Student: The target is the hydrogenase maturation factor HypA from the Bacteroidota/Chlorobiota group: MHELSLAQNIIETVKQNVTAGELGKVREVIVEVGAFSGVVADSLKFSFEAINAGTELKNAVMKIIDIPFCLRCIDCGNETSTEIPMLLCSICGSSNTQILSGDELRVKELKIEEE

The starting nanobody, numbered sequentially, is: EVQLLESGGGLVQAGDSLRLSCAASGRTFSGRPMGWFRQAPGKEREFVAAINLGNGNTYYADSVKGRFTISRDNAKNTVYLQMNSLKPEDTAIYYCAASRHYLFTGYSPDDRYDYWGQGTQVTVSS

Structure prediction before any mutation:
């Protein structure tokens, strides 16, 4: 999936949730991006800005919150957080693991200009 | 201007129920988070409950889960906190708060709320 299409989906989410007449007041769009999401953050931000140029969202800036890759080992019960997304427990080597975080791509918050 | 006005506080006995109301004026808060906080004498203000108006999710502090329920009436521009099985440790000034920001996940810490009510006293005697 191209980051352009993801940016368009995020913009649609903003438009569907923002009160009529307040789109021009949106200043920050806070997006959670997981380490294992497959999304290139800089490309997503660039696409967002390019689509919004000359629109009611021209003043909105995307901010990325990086979500670390975390997993829980079912066999030993340890929870680990790494920057390298591997599906093996770093403590016991088990492949019987559950992803706790790191595959997210979602809008967390919209910050509106203070009046 | 946005104004938040709490009501419904009072003196009750342990085990009783109270319902707090927060009437908002100046604009609608549809689509925005609203919440309740409380502050007991000598303590920091603490989170009680919030409703995420974008997806309808509710959030509660562990100390009130199962006893308190947050709800809203969009037609009246009002948020409610139903407080059941009250305990003396629930004694506090209760504040309604609202954010100008749209929040889709979790609740905001109290530094993310821009509008605050005057507070209503809830006192629970044993």
């Amino acid at each position: 999936m191209h980051e352009l299409s993801l940016a368009q989906n995020i913009i649609e989410t903003v438009k569907q949730n923002v009160t009529a007449g307040e789109l021009g007041k949106v200043r920050e769009v806070i997006v959670e991006v997981g380490a294992f999401s497959g999304v290139v953050a800089d490309s997503l931000k660039f696409s967002f800005e390019a689509i919004n140029a000359g629109t009611e969202l021209k003043n909105a800036v995307m901010k990325i919150i990086d979500i670390p890759f975390c997993l829980r080992c079912i066999d030993c019960g340890n929870e680990t957080s790494t920057e390298i997304p591997m599906l093996l427990c770093s403590i016991c080597g088990s492949s019987n693991t559950q992803i706790l975080s790191g595959d997210e791509l979602r809008v967390k918050e919209l910050k509106i200009e203070e009046e | 201007e946005v104004q938040l006005l709490e009501s419904g506080g009072g003196l009750v006995q342990a085990g009783d129920s109270l319902r707090l109301s927060c009437a908002a004026s100046g604009r609608t808060f549809s689509g925005r988070p609203m919440g309740w906080f409380r502050q007991a004498p000598g303590k920091e203000r603490e989170f009680v409950a919030a409703i995420n108006l974008g997806n309808g999710n509710t959030y509660y502090a562990d100390s009130v889960k199962g006893r308190f329920t947050i709800s809203r009436d969009n037609a009246k521009n009002t948020v409610y906190l139903q407080m059941n099985s009250l305990k003396p440790e629930d004694t506090a000034i209760y504040y309604c708060a609202a954010s100008r920001h749209y929040l889709f996940t979790g609740y905001s810490p109290d530094d993310r709320y821009d509008y605050w009510g005057q507070g209503t006293q809830v006192t629970v005697s044993s």

Tutor: All structures and binding effects here are computed, not measured.

Student: The first trial is Phe104Leu in the nanobody's CDR3. Phe104 rests against the target's Asn17, Val107, Lys108 and Leu110, with a backbone hydrogen bond to Lys108. What happens?

Tutor: The change is expected to enhance affinity and becomes the baseline. Leucine keeps these contacts except the packing on Lys108. Nanobody Thr105 gains a backbone bond to Lys108, and Tyr102 reaches Asn17. A smaller hydrophobic side chain may let the loop settle closer.

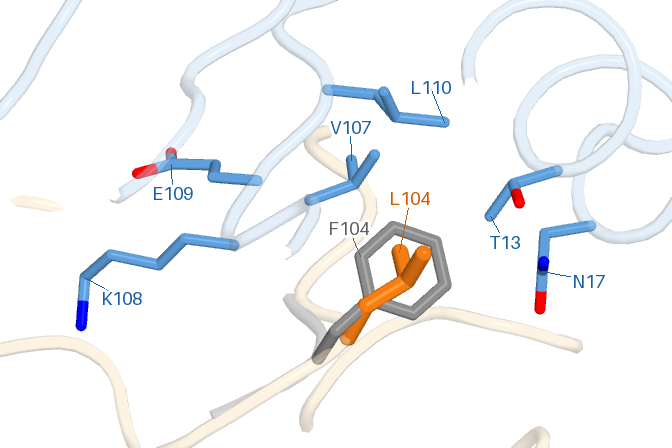
Phe104Leu near target Asn17, Val107 and Leu110, with old side chains gray, new ones orange and target residues blue. The close-ups each come from a single predicted structure, whose polar contacts are dashed; only those that persist from model to model count as bonds in the text.

Student: What about Leu103Pro with Leu104Asn? Leu103 lies against target Lys108 and Glu109, and Leu104 against Asn17, Val107 and Leu110.

Tutor: The pair is predicted to bind far worse, and no reliable pose emerges. Proline could distort the backbone, and polar asparagine may suit the hydrophobic patch poorly; either might be responsible.

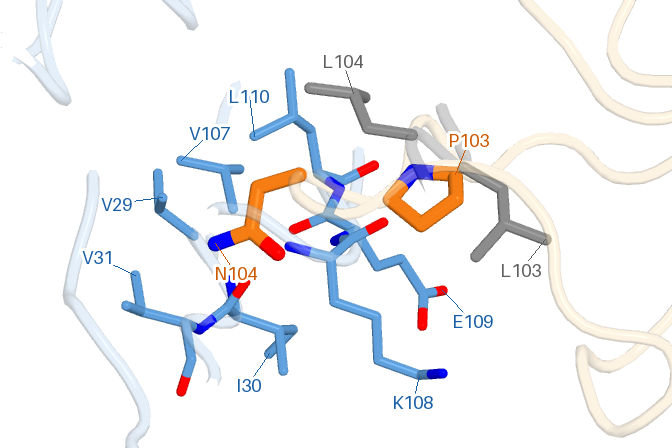
Leu103Pro and Leu104Asn overlaid on the baseline pose near target Val107 to Leu110.

Student: And Tyr102Phe with Thr105Asp? Tyr102 touches target Asn17, Val18, Leu110 and Ile112, hydrogen bonds to Thr19 and Glu22, and pairs backbones with Leu110. Thr105 pairs backbones with Lys108.

Tutor: Together they are expected to reduce affinity, and the pose is uncertain. The lost hydroxyl could matter, or aspartate could disturb the backbone pairing. This trial cannot separate them.

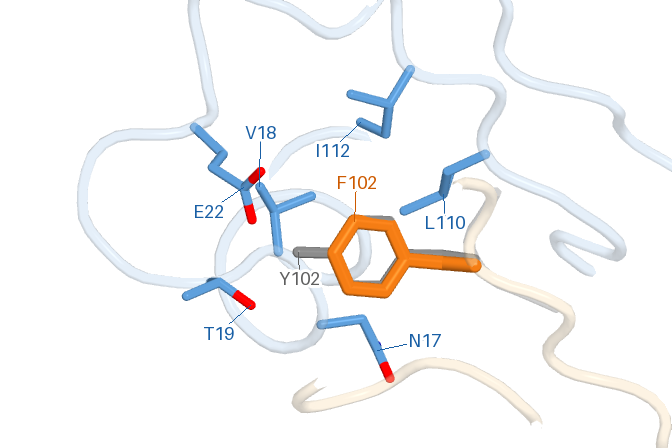
Tyr102Phe beside target Val18, Thr19, Glu22 and Leu110.

Student: How do Arg112Glu and Tyr115Met fare? Nanobody Arg112 forms a salt bridge with target Glu109, near the positive Lys111. Tyr115 has no lasting target contact.

Tutor: This variant is predicted to bind worse. Glu112 bridges to Lys111 but sits near the like-charged Glu109, while Met115 makes no steady contact. Nanobody Leu104 and Thr105 gain packing on Lys108. The new bridge may not repay the old one, though Met115 could contribute.

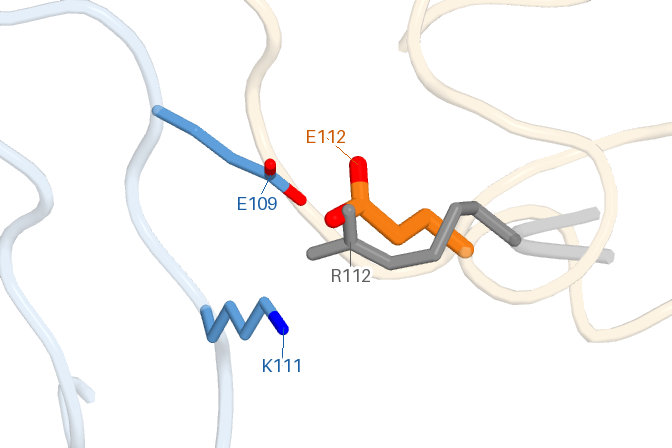
Arg112Glu beside target Glu109 and Lys111.

Student: What does Tyr102Asn do, replacing the ring that lies against target Val18, Leu110 and Ile112?

Tutor: It is expected to reduce affinity sharply, with no dependable pose. Asparagine can form hydrogen bonds, but is probably too short and polar to cover those hydrophobic residues.

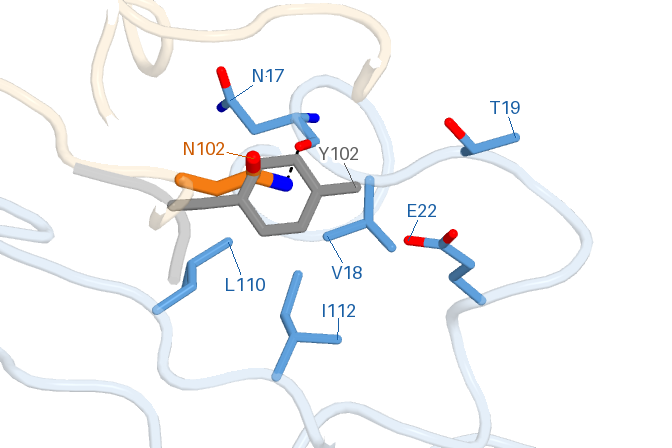
Tyr102Asn near target Val18, Leu110 and Ile112.

Student: Suppose Tyr102Phe comes with Asp110Glu. Tyr102's side chain hydrogen bonds to target Thr19 and Glu22, while nanobody Asp110 has no steady partner on the target.

Tutor: That combination is predicted to bind better, and both changes enter the baseline. Phe102 loses those hydrogen bonds and the Asn17 contact, but packs against Val18, Thr19, Leu110 and Ile112 and keeps its backbone bond. Glu110 gains no stable contact. Neither change earns the credit alone, but the hydroxyl looks dispensable, which casts suspicion on the earlier Thr105Asp.

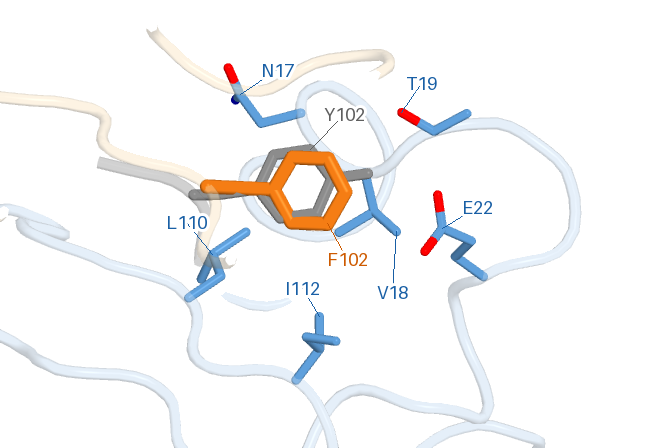
Tyr102Phe among target Val18, Thr19, Leu110 and Ile112.

Student: Next come Arg32Lys in CDR1 and Arg112Asp. Arg32 forms a salt bridge with target Glu22; Arg112 forms one with Glu109 and leans on Lys108.

Tutor: Much worse binding is predicted, without a trustworthy pose. Lysine keeps the charge but shortens the reach, while aspartate reverses the charge. Either could weaken a bridge.

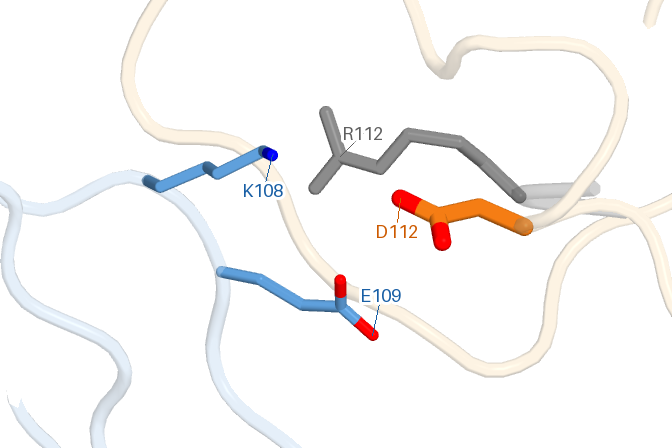
Arg112Asp overlaid on the baseline pose beside target Lys108 and Glu109.

Student: And Arg112Asp alone, at that same contact with target Lys108 and Glu109?

Tutor: It too is expected to reduce affinity greatly, leaving the pose unresolved. A short acid probably loses the packing and repels Glu109. Since this change suffices, the preceding trial says little about Arg32Lys.

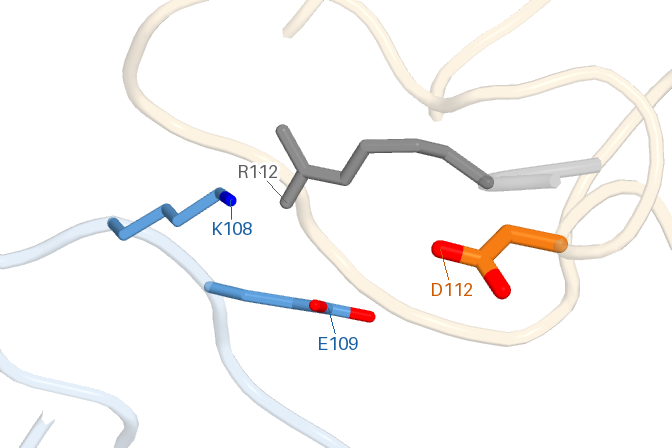
Arg112Asp near target Lys108 and Glu109.

Student: What of Ser30Phe with Leu104Pro? The backbone of Ser30, in CDR1, hydrogen bonds to target Thr19. Leu104 covers Val107 and Leu110 and pairs backbones with Lys108.

Tutor: The prediction is far worse binding, with no clear placement. Proline lacks an amide hydrogen and could disrupt the pairing, but a bulky Phe30 might also interfere.

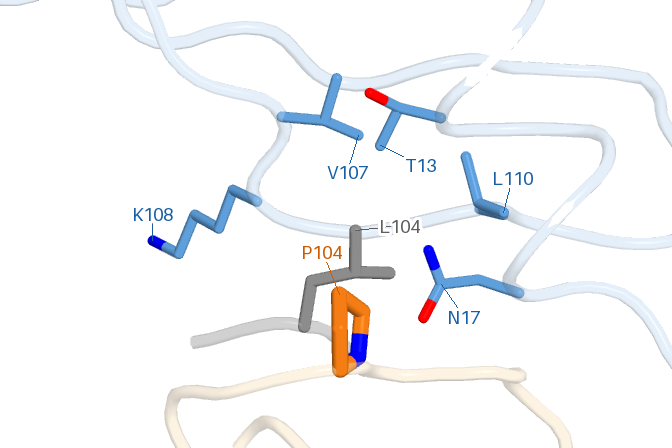
Leu104Pro overlaid on the baseline pose near target Val107, Lys108 and Leu110.

Student: How about Arg100Glu? This CDR3 arginine only grazes target Ile112, Glu113 and Glu114.

Tutor: It is expected to reduce affinity substantially, and no convincing pose appears. Such light contacts hardly explain that, but charge might: glutamate would face an acidic stretch of the target.

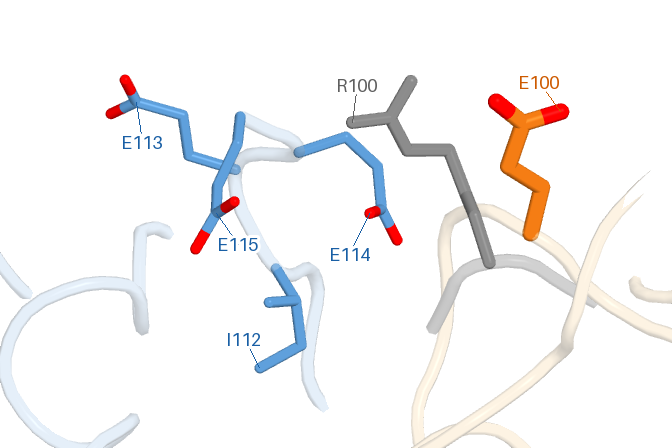
Arg100Glu near target Ile112, Glu113, Glu114 and Glu115.

Student: Leu103 rests on target Glu109. What does Leu103Phe do?

Tutor: The variant is predicted to bind much worse. Phe103 still touches Glu109, but nanobody His101 no longer does. The ring may shift the loop, although the contacts don't account for so large an effect.

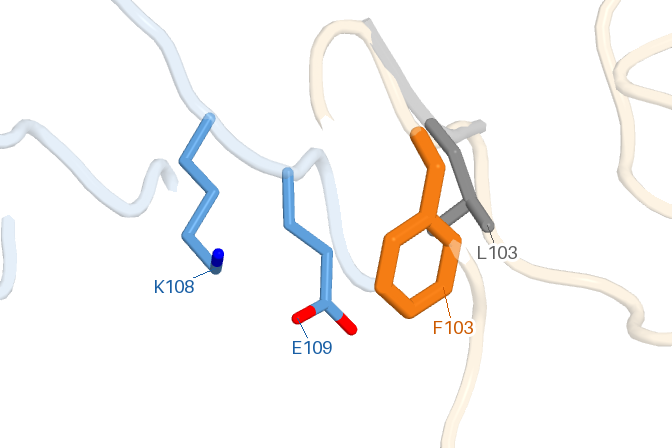
Leu103Phe beside target Lys108 and Glu109.

Student: And Pro109Gly? This CDR3 proline has no consistent target contact.

Tutor: It is expected to enhance affinity, so it joins the baseline. Glycine makes no steady contact either, leaving the gain unexplained. Perhaps added backbone freedom helps the loop position its other residues.

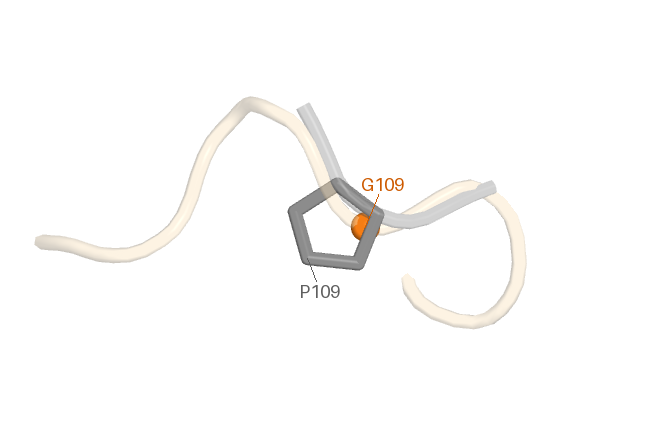
Pro109Gly, with no target residue close enough to be drawn.

Student: What follows from Phe102Leu, where the ring lies against target Val18, Thr19, Leu110 and Ile112?

Tutor: Binding is predicted to be far worse. Leucine keeps Leu110, Ile112 and the backbone bond, but loses Val18 and Thr19. Nanobody Ser30 also loses its bond to Thr19, though Arg27 gains a salt bridge with target Glu114. An aromatic ring seems necessary to span this site.

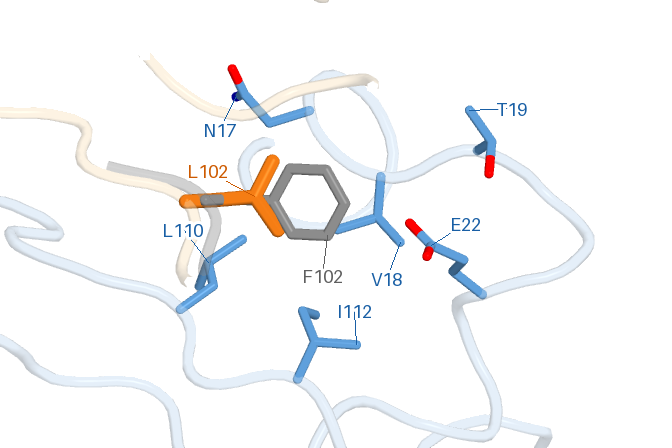
Phe102Leu near target Val18, Thr19, Leu110 and Ile112.

Student: What about Arg32His, at the salt bridge with target Glu22?

Tutor: That change is expected to reduce affinity markedly. Histidine only brushes Glu22 and Ile112. Nanobody Arg100 and Thr105 gain packing on Glu114 and Lys108 respectively, apparently without compensating. Histidine is probably too short and too seldom charged to hold the bridge.

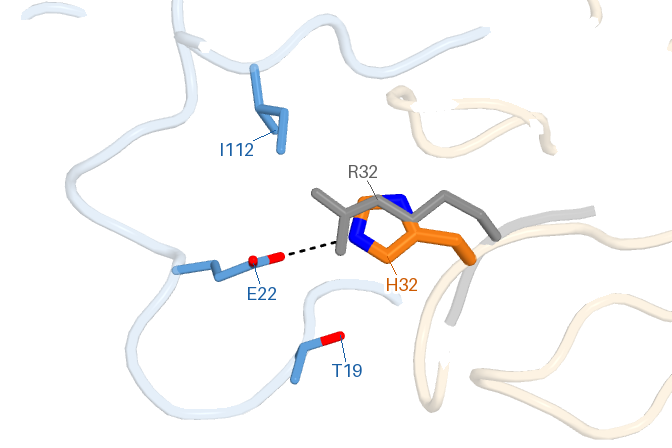
Arg32His near target Thr19, Glu22 and Ile112.

Student: And Arg27Met with Arg32Tyr, both in CDR1? Arg27 just skims target Ile112, while Arg32 pairs with Glu22.

Tutor: These are predicted to bind far worse, with no settled pose. Losing the Glu22 bridge would fit the histidine result, but Arg27's charge disappears too, so the blame is uncertain.

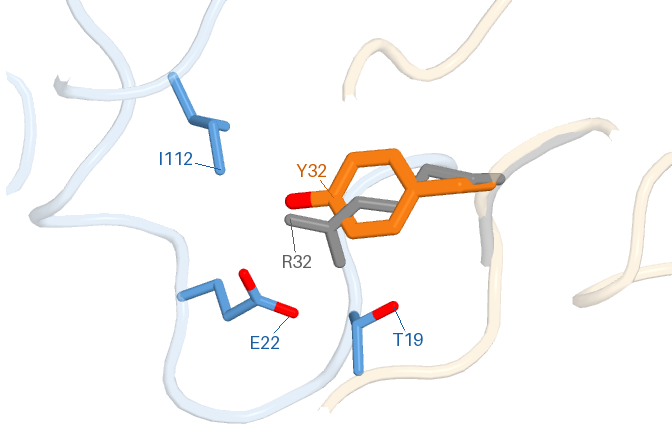
Arg32Tyr overlaid on the baseline pose near target Thr19, Glu22 and Ile112.

Student: How does Phe102Leu fare with Arg112Phe? Phe102 spans target Val18, Thr19, Leu110 and Ile112. Arg112 bridges to Glu109 and, despite their like charges, lies against Lys108 and hydrogen bonds to its backbone.

Tutor: The pair is expected to reduce affinity heavily, and its pose is unreliable. Phenylalanine cannot make arginine's polar bonds, but Phe102Leu alone is already very costly, so Arg112Phe's share is unknown.

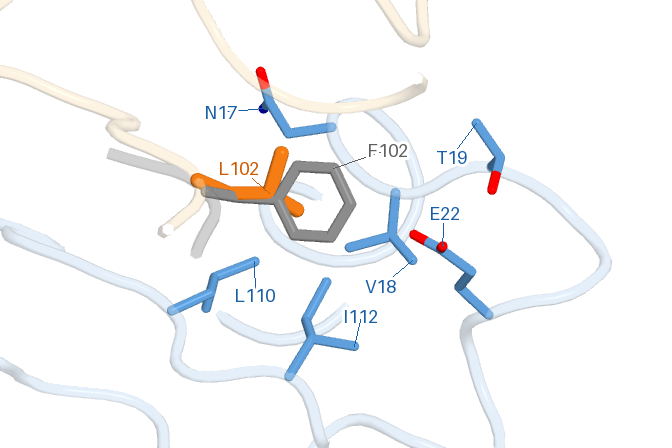
Phe102Leu beside target Val18, Thr19, Glu22 and Ile112.

Student: Which design comes out best overall?

Tutor: The one carrying Tyr102Phe, Phe104Leu, Pro109Gly and Asp110Glu. It is predicted to bind far better than the start, with moderate confidence in the modelled interface.

Its sequence is: EVQLLESGGGLVQAGDSLRLSCAASGRTFSGRPMGWFRQAPGKEREFVAAINLGNGNTYYADSVKGRFTISRDNAKNTVYLQMNSLKPEDTAIYYCAASRHFLLTGYSGEDRYDYWGQGTQVTVSS

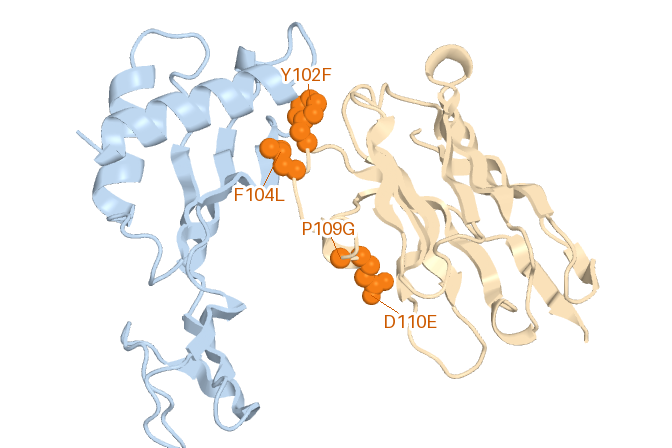
The final complex, with the target pale blue, the nanobody pale orange and the changed side chains as orange spheres.

Student: So what does this target want from a binder?

Tutor: The predictions favor a CDR3 running along the target strand from Lys108 to Ile112, held by hydrogen bonds to its backbone from nanobody residues 101, 102, 104 and 105. They favor an aromatic ring at 102 against target Val18, Thr19, Leu110 and Ile112, leucine at 103 on Glu109, and leucine at 104 against Asn17, Val107 and Leu110. Around that core, they favor arginines at 32, 100 and 112, facing target Glu22, Glu114 and Glu109 respectively. Glycine at nanobody position 109 appears to help indirectly.

They argue against acids at nanobody positions 100 and 112, histidine at 32, smaller nonaromatic side chains at 102 and phenylalanine at 103. Proline at 103 or 104, asparagine at 104 and aspartate at 105 also look risky, though each is seen only alongside another change.